Side-chain edits to a minibinder for a Receiver domain protein

Target, a cyclic-phosphate processing Receiver domain-containing protein from unclassified Deltaproteobacteria: MLSQLDAMPGGCVFDDFNSQEEQPSILALEDEDYRIGVFEEMFAPHTVVATDFVPEFLKLAERGSWRLILMDHDLSTEADAITGVDASIYLADPEGAAFAASSHTPIVVHSLNLPAAGEMLKCLWTWEGPLIRVPFHRLPEYGSWLMSLIG

Starting binder, 72 residues: PEVEPVMIIINNEGGDRYLTIIFEDDDGERVRYEAVKIEASEEDEELFEDFRELGRDLPFELPDDYIWREEE

Structure prediction before any mutation:
């Protein structure tokens, strides 16, 4: 899995963004294409980078310059499921590289499962930026407000 | 009528932490909490305990200085 990340053309470039208008600006931990499409529509013209693979998500968060982070709990089949809670634990580590690079970026947790979303918020308690929970089916209702978080 | 949270916001401003919860009742009317100031402290464990105690119908409980309110 990590070697696949290293081989990805777009994902392997770790340059600092050199402008306030850089793309991409939204990072999503999400496995469903239609939900990614909803994000792209809601937040246009911002570009969304999405992955369902927690190590890749964390590596992307380490690059910084994100204006919004979107996180789901359920990331694929439920086998031995790595979830958004796992991502939250690593993201919120104050000594971790992802925290160092992205800790002020607003996070939206959009799981439909309130107890699962709550667990993620608890794991993210060290986060310095805004933490928001809105279930996915209600996200479009708050599109303008969420856009205001991006600045 | 049952009250269900539709949005939870936790943010830091000026060294203080704030919690805002927006609820919706069975009729679809939104019921809003006001933001509750939570003292940000070096004692993260104490803040984490308060977060875990936010309501039984929610995944965490409110701090002692939290005030439940309805907004019209």

The site centres on the target strand from L131 to V134, flanked by a helix bearing L114, L121 and K122, a loop bearing W125 and E128, and helical residues from H137 to W145. The binder's first strand pairs with the target strand through backbone hydrogen bonds, while its first helix lies against the L121 side. Every structure and effect described here is a computed prediction, with no binding measurements behind it. All edits are to the binder, and each design is built on and compared with the current lead, initially the starting binder.

Design 1 is V6I/R17W/R30K. V6, in the first strand, grazes the target around R138 and Y142; R17, in the second, rests on target W125 and hydrogen-bonds to its backbone; R30, in the third, forms a salt bridge with target E141 close to the like-charged R138. Predicted affinity falls. The complex cannot be modelled reliably, and no single edit can be blamed.

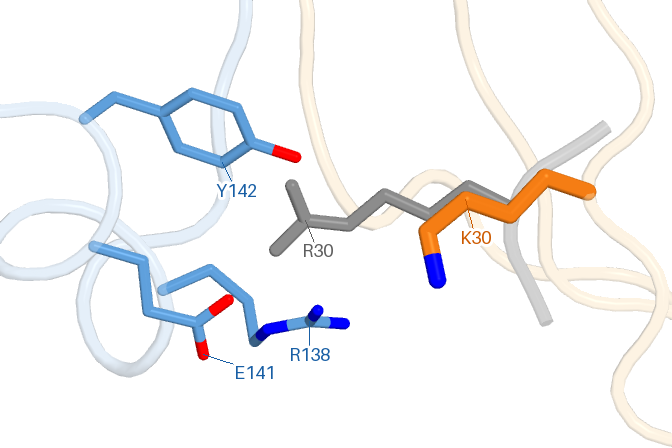
R30K near target R138, E141 and Y142, with the old side chain in gray, the new one in orange and target residues in blue. Throughout, dashed lines are the polar contacts of just the one model drawn; the text goes by what most predictions agree on, which may be fewer bonds.

Design 2 makes V6A alone, shortening the side chain that skims target R138 and Y142. This is predicted to impair binding. Alanine keeps the same faint contacts, while binder N11 leaves target P130 and binder P59 reaches target P115. Valine's greater preference for strands may matter more here than its contacts.

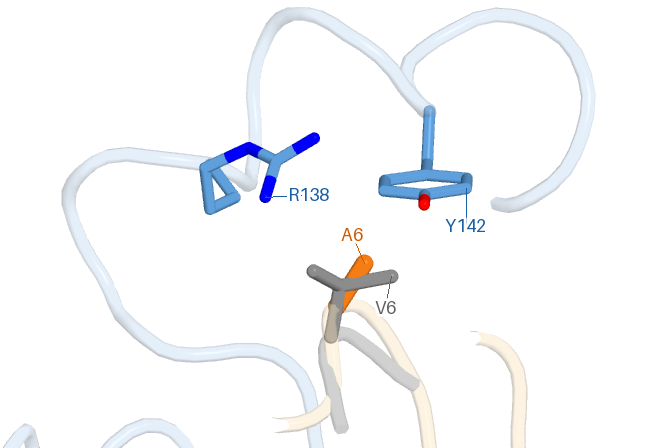
V6A beside target R138 and Y142.

Design 3, R17F, replaces the arginine that both lies on target W125 and bonds to its backbone. Predicted affinity drops, and the binder's placement becomes uncertain. Phenylalanine could stack with tryptophan, but its ring cannot donate a hydrogen bond, which suggests that the polar contact is important.

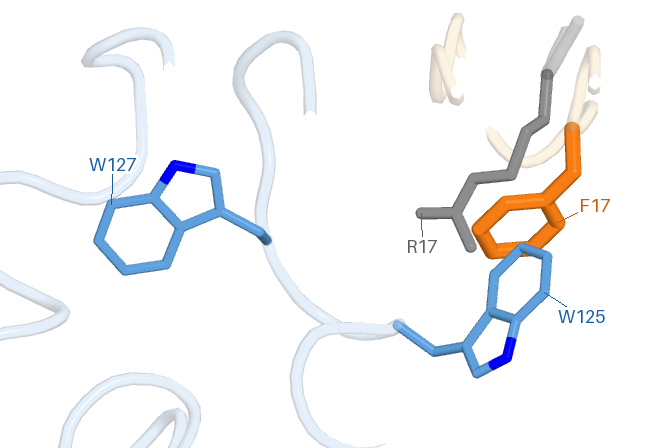
R17F with target W125 and W127.

Design 4 introduces D44I in the first helix, where the aspartate has no consistent target contact. The edit is predicted to improve binding, and this design becomes the current lead. I44 nestles against target L121, K122 and W125, whose nonpolar surfaces probably suit isoleucine better than a carboxylate. The binder also shifts: its S41 meets W125 and its E45 forms a salt bridge with K122, while its residues 10 to 12 lose contacts with the target loop.

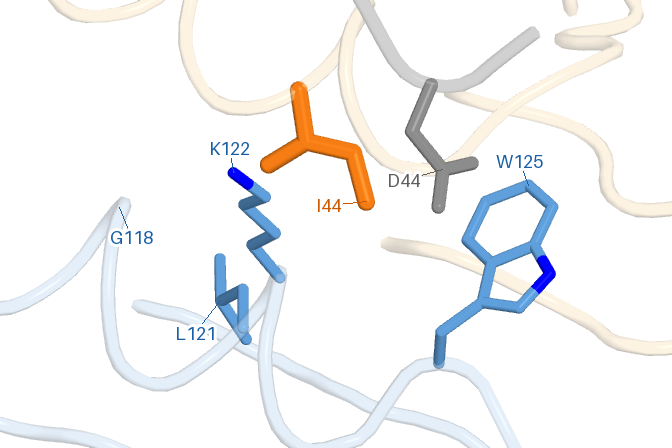
D44I among target G118, L121, K122 and W125.

Design 5, P5Q, alters a first-strand proline that sits against target L114. Binding is predicted to weaken. Glutamine lies against target R138 instead, and binder I10 and F48 lose contact with target L121 and A117, respectively. Giving up the nonpolar contact with L114 is a plausible cause.

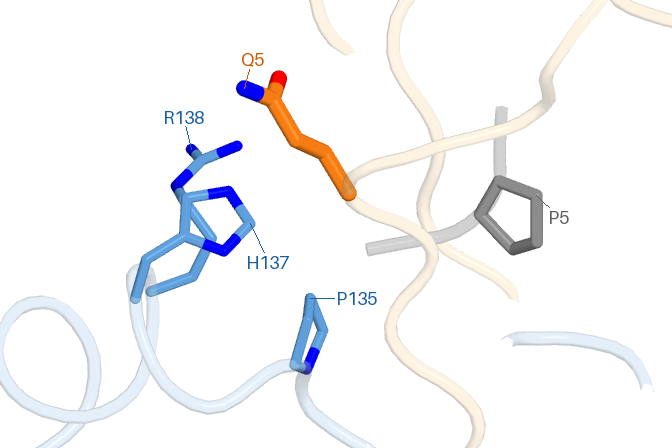
P5Q near target P135, H137 and R138.

Design 6 combines V6L/A40M/S41V. V6 now rests on target R138 and Y142, the loop residue A40 brushes target W125, and S41, in the first helix, lies against that tryptophan. Predicted affinity declines. All three replacements keep the same partners, and binder F51 loses target L114. The extra bulk finds nothing new, but the contacts do not single out a cause.

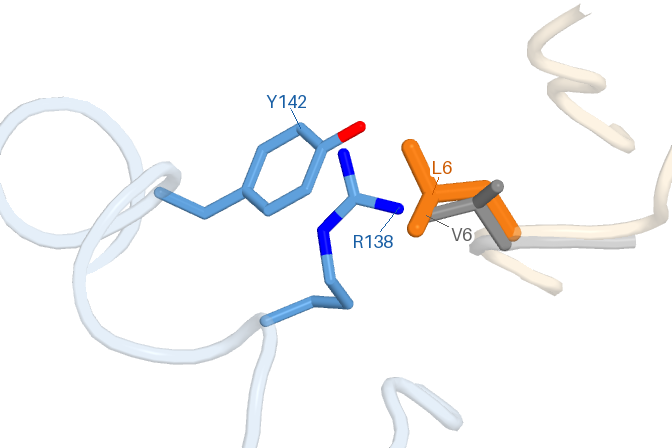
V6L against target R138 and Y142.

Design 7 is I9E/R17S. I9, in the first strand, contacts target I132 and W145, and R17 holds its hydrogen bond at target W125. The pair is predicted to impair binding severely, and no dependable complex emerges. Glutamate would put a charge against a hydrophobic patch, and serine is probably too short to do arginine's job; either could be responsible.

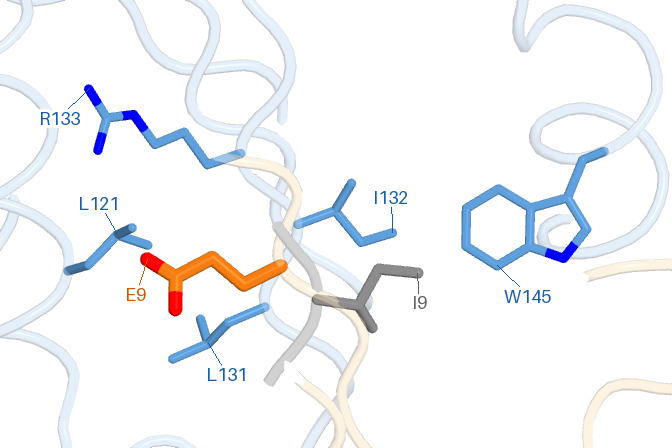
I9E near target L131, I132, R133 and W145.

Design 8 carries P5L/I8V/I9F, all in the first strand. P5 touches target L114, I8 pairs with the backbone of target R133, and I9 lies on target I132 and W145. Predicted affinity rises sharply, and all three edits pass into the current lead. L5 keeps the L114 contact and adds a backbone hydrogen bond to R133, plausibly because leucine has the amide hydrogen that proline lacks. V8 preserves the pairing, and F9 extends across target P130 as well as I132 and W145. Binder E4 gains a hydrogen bond to target H137 and a salt bridge with R138, and binder N12 again bonds to the target loop, although a few nonpolar contacts elsewhere are lost. Better strand pairing and fuller hydrophobic coverage may both contribute, but the credit cannot be divided.

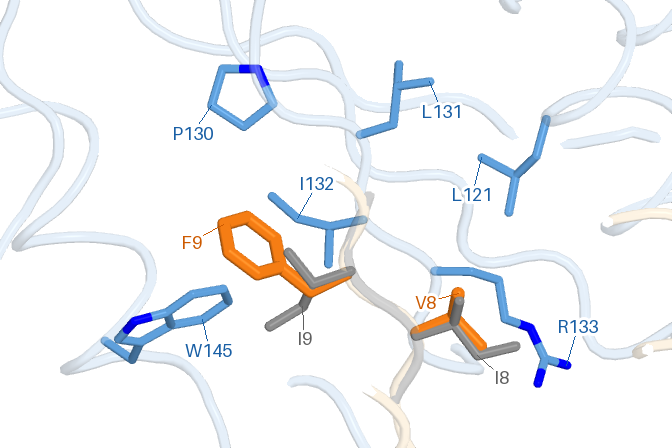
I9F and I8V along target P130, L131, I132, R133 and W145.

Design 9 is V6W/I38L/E45W. V6 contacts target R138 and Y142, the loop residue I38 rests on target W125, and E45 forms the salt bridge with target K122. Predicted binding is much weaker. L38 keeps its partner, but W6 trades Y142 for target P135, and W45 leaves K122 for target P115 and G118. Binder F48 and R52 also lose contacts, so the two large rings may disturb the fit.

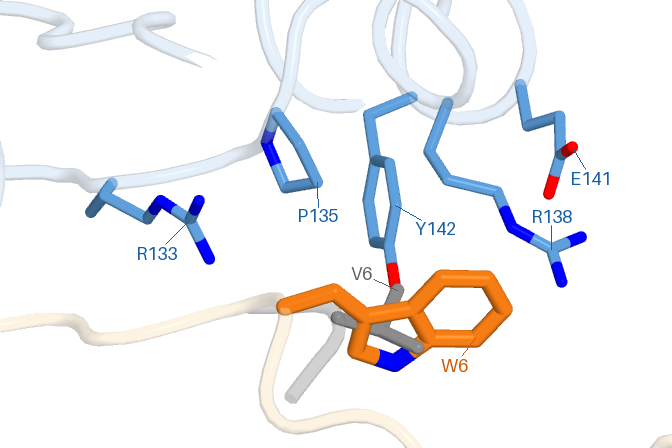
V6W near target P135, R138 and Y142.

Design 10, I10V/R17Y, changes the residue paired with the backbone of target L131 and the arginine at target W125. Predicted affinity falls steeply, leaving the binding mode unresolved. Valine should still permit backbone pairing, so suspicion rests on another aromatic at position 17, though the two edits are not separated.

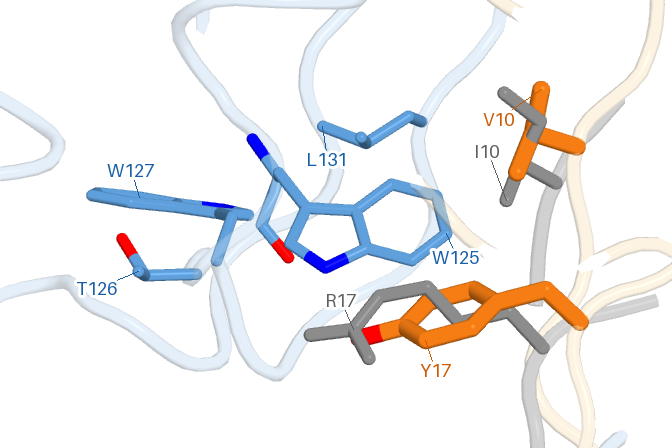
R17Y and I10V near target W125, W127 and L131.

Design 11 is N12K/E45G. N12, in the first strand, hydrogen-bonds to the backbone of target W127 and E128, and E45 pairs with target K122. Together the edits are predicted to improve binding, and both join the current lead. K12 lies along E128 and forms a salt bridge with it. G45 only grazes K122, which now contacts binder I44. The new charge pair may outweigh the lost one, but neither edit is tested alone.

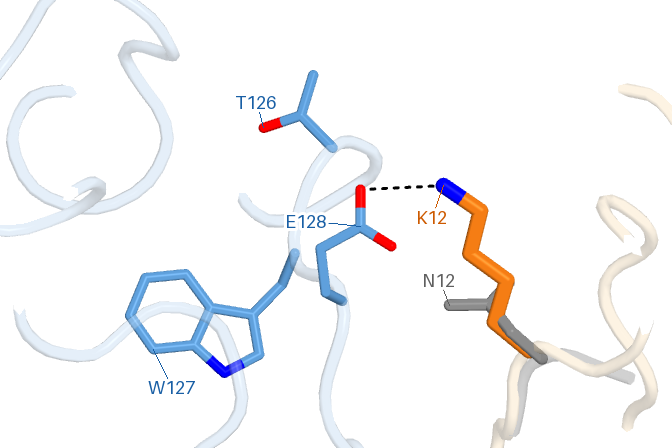
N12K beside target T126, W127 and E128.

Design 12, R17K, again replaces the hydrogen-bond donor lying on target W125. Predicted affinity is essentially unchanged, and the current lead keeps arginine. Lysine retains both interactions and also bonds to the backbone of target W127. Unlike the aromatics and serine, it offers a long, flexible chain with a positive tip, which appears to be what this loop accepts.

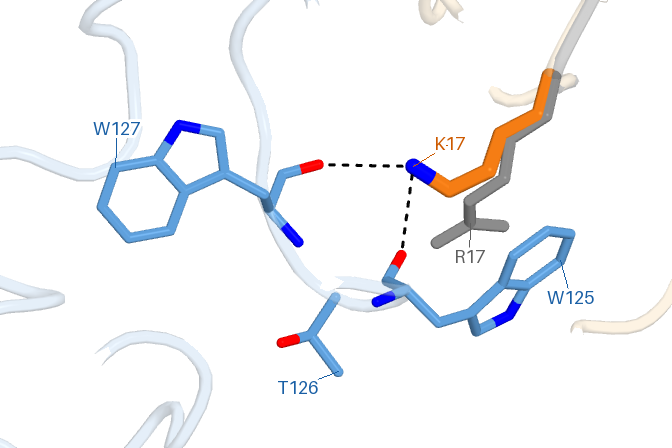
R17K with target W125, T126 and W127.

Design 13, S41I, enlarges a serine that by now touches both target K122 and W125. The edit is predicted to impair binding. Isoleucine has the same partners, so the contacts do not explain the loss; a small polar residue may simply fit this part of the helix better.

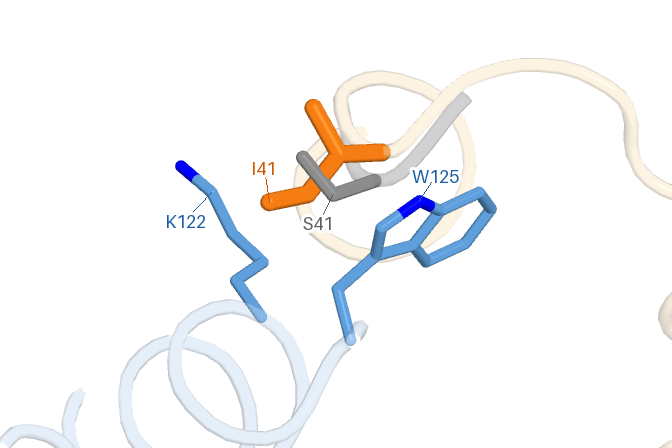
S41I against target K122 and W125.

Design 14, S41Y/E42Y, changes the same serine at target K122 and W125, along with a neighbouring glutamate that makes no lasting target contact. Predicted affinity drops substantially. Y41 keeps serine's partners, Y42 scarcely reaches K122, and binder L5 loses target L114. The added bulk may unsettle the interface some distance away.

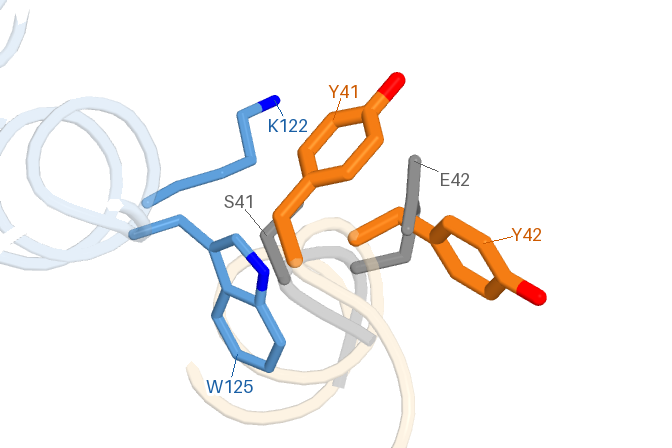
S41Y and E42Y near target K122 and W125.

Design 15 makes M7L in the first strand, where methionine lies against target V134 and Y142. Predicted binding stays about level, and the edit is not kept. Leucine holds Y142 and exchanges V134 for target W145, while binder R52 touches target L114. One hydrophobic arrangement seems to serve as well as the other.

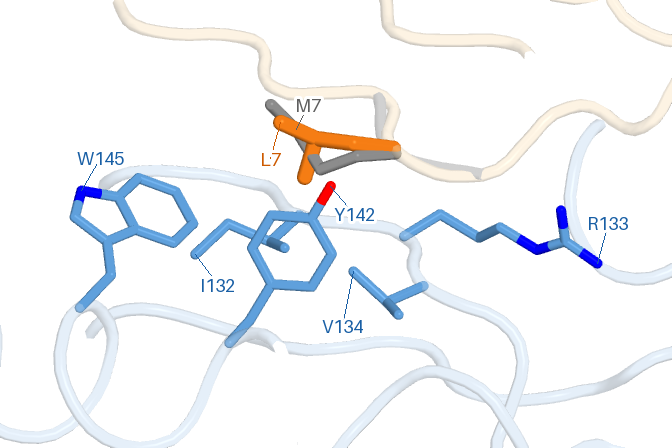
M7L among target V134, Y142 and W145.

Design 16 brings together M7L/R17K/S41I, replacing the residues at target V134 and Y142, at W125, and at K122 and W125, respectively. Predicted affinity falls. Each new side chain behaves as it does alone, but binder L5, F9 and K12 lose their nonpolar contacts with target L114, P130 and E128, respectively. S41I is the likeliest cause, since the other two edits are individually neutral.

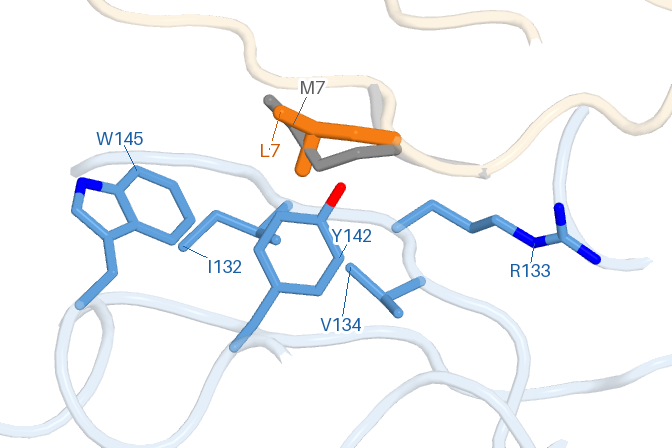
M7L, in the combined design, near target I132, V134, Y142 and W145.

Design 17, E24F, replaces a second-strand glutamate that forms a salt bridge with target R138. The edit is predicted to impair binding greatly. Phenylalanine finds no stable partner and the binder shifts. Its M7 gains target I132 and W145, but its E4 loses the bond to H137, and its L5 loses both L114 and the bond to R133. The salt bridge probably helps hold this end of the interface in place.

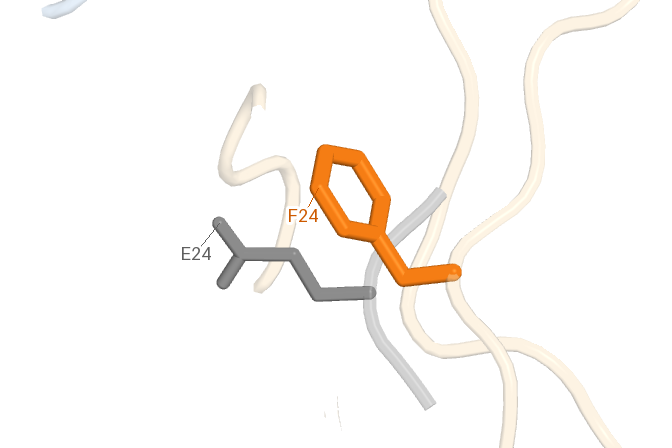
E24F, with no target residue close enough to be drawn.

The best design overall is design 11, which carries P5L/I8V/I9F/N12K/D44I/E45G. It has a confidently modelled interface and is predicted to bind far better than the starting binder.

Final binder: PEVELVMVFINKEGGDRYLTIIFEDDDGERVRYEAVKIEASEEIGELFEDFRELGRDLPFELPDDYIWREEE

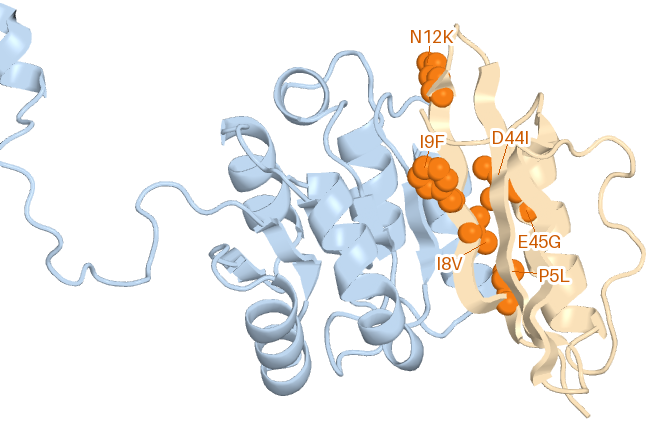
The final complex, with the target in pale blue, the binder in pale orange and side chains that differ from the start as orange spheres.

For this target, the predictions favor a binder strand whose positions 5, 8 and 10 hydrogen-bond to target R133 and L131. Along it they favor leucine at 5 against L114, valine at 6, methionine or leucine at 7 against Y142, and phenylalanine at 9 over P130, I132 and W145, although L5 and F9 are supported only as part of a group. In the binder helix, isoleucine at 44 covers target L121, K122 and W125, with F48 continuing the hydrophobic face and a small serine preferred at 41.

Around this core, the predictions favor arginine or lysine at binder position 17 for the backbone of target W125, glutamate at 24 for R138 and, less certainly, lysine at 12 for E128. Binder E4 and R30 add salt bridges with target R138 and E141, respectively. Single edits argue against glutamine at 5, alanine at 6, isoleucine at 41 and phenylalanine at 17 or 24. Combined edits also suggest avoiding a negative charge at 9, serine or other aromatics at 17, and large rings at 6, 41, 42 or 45.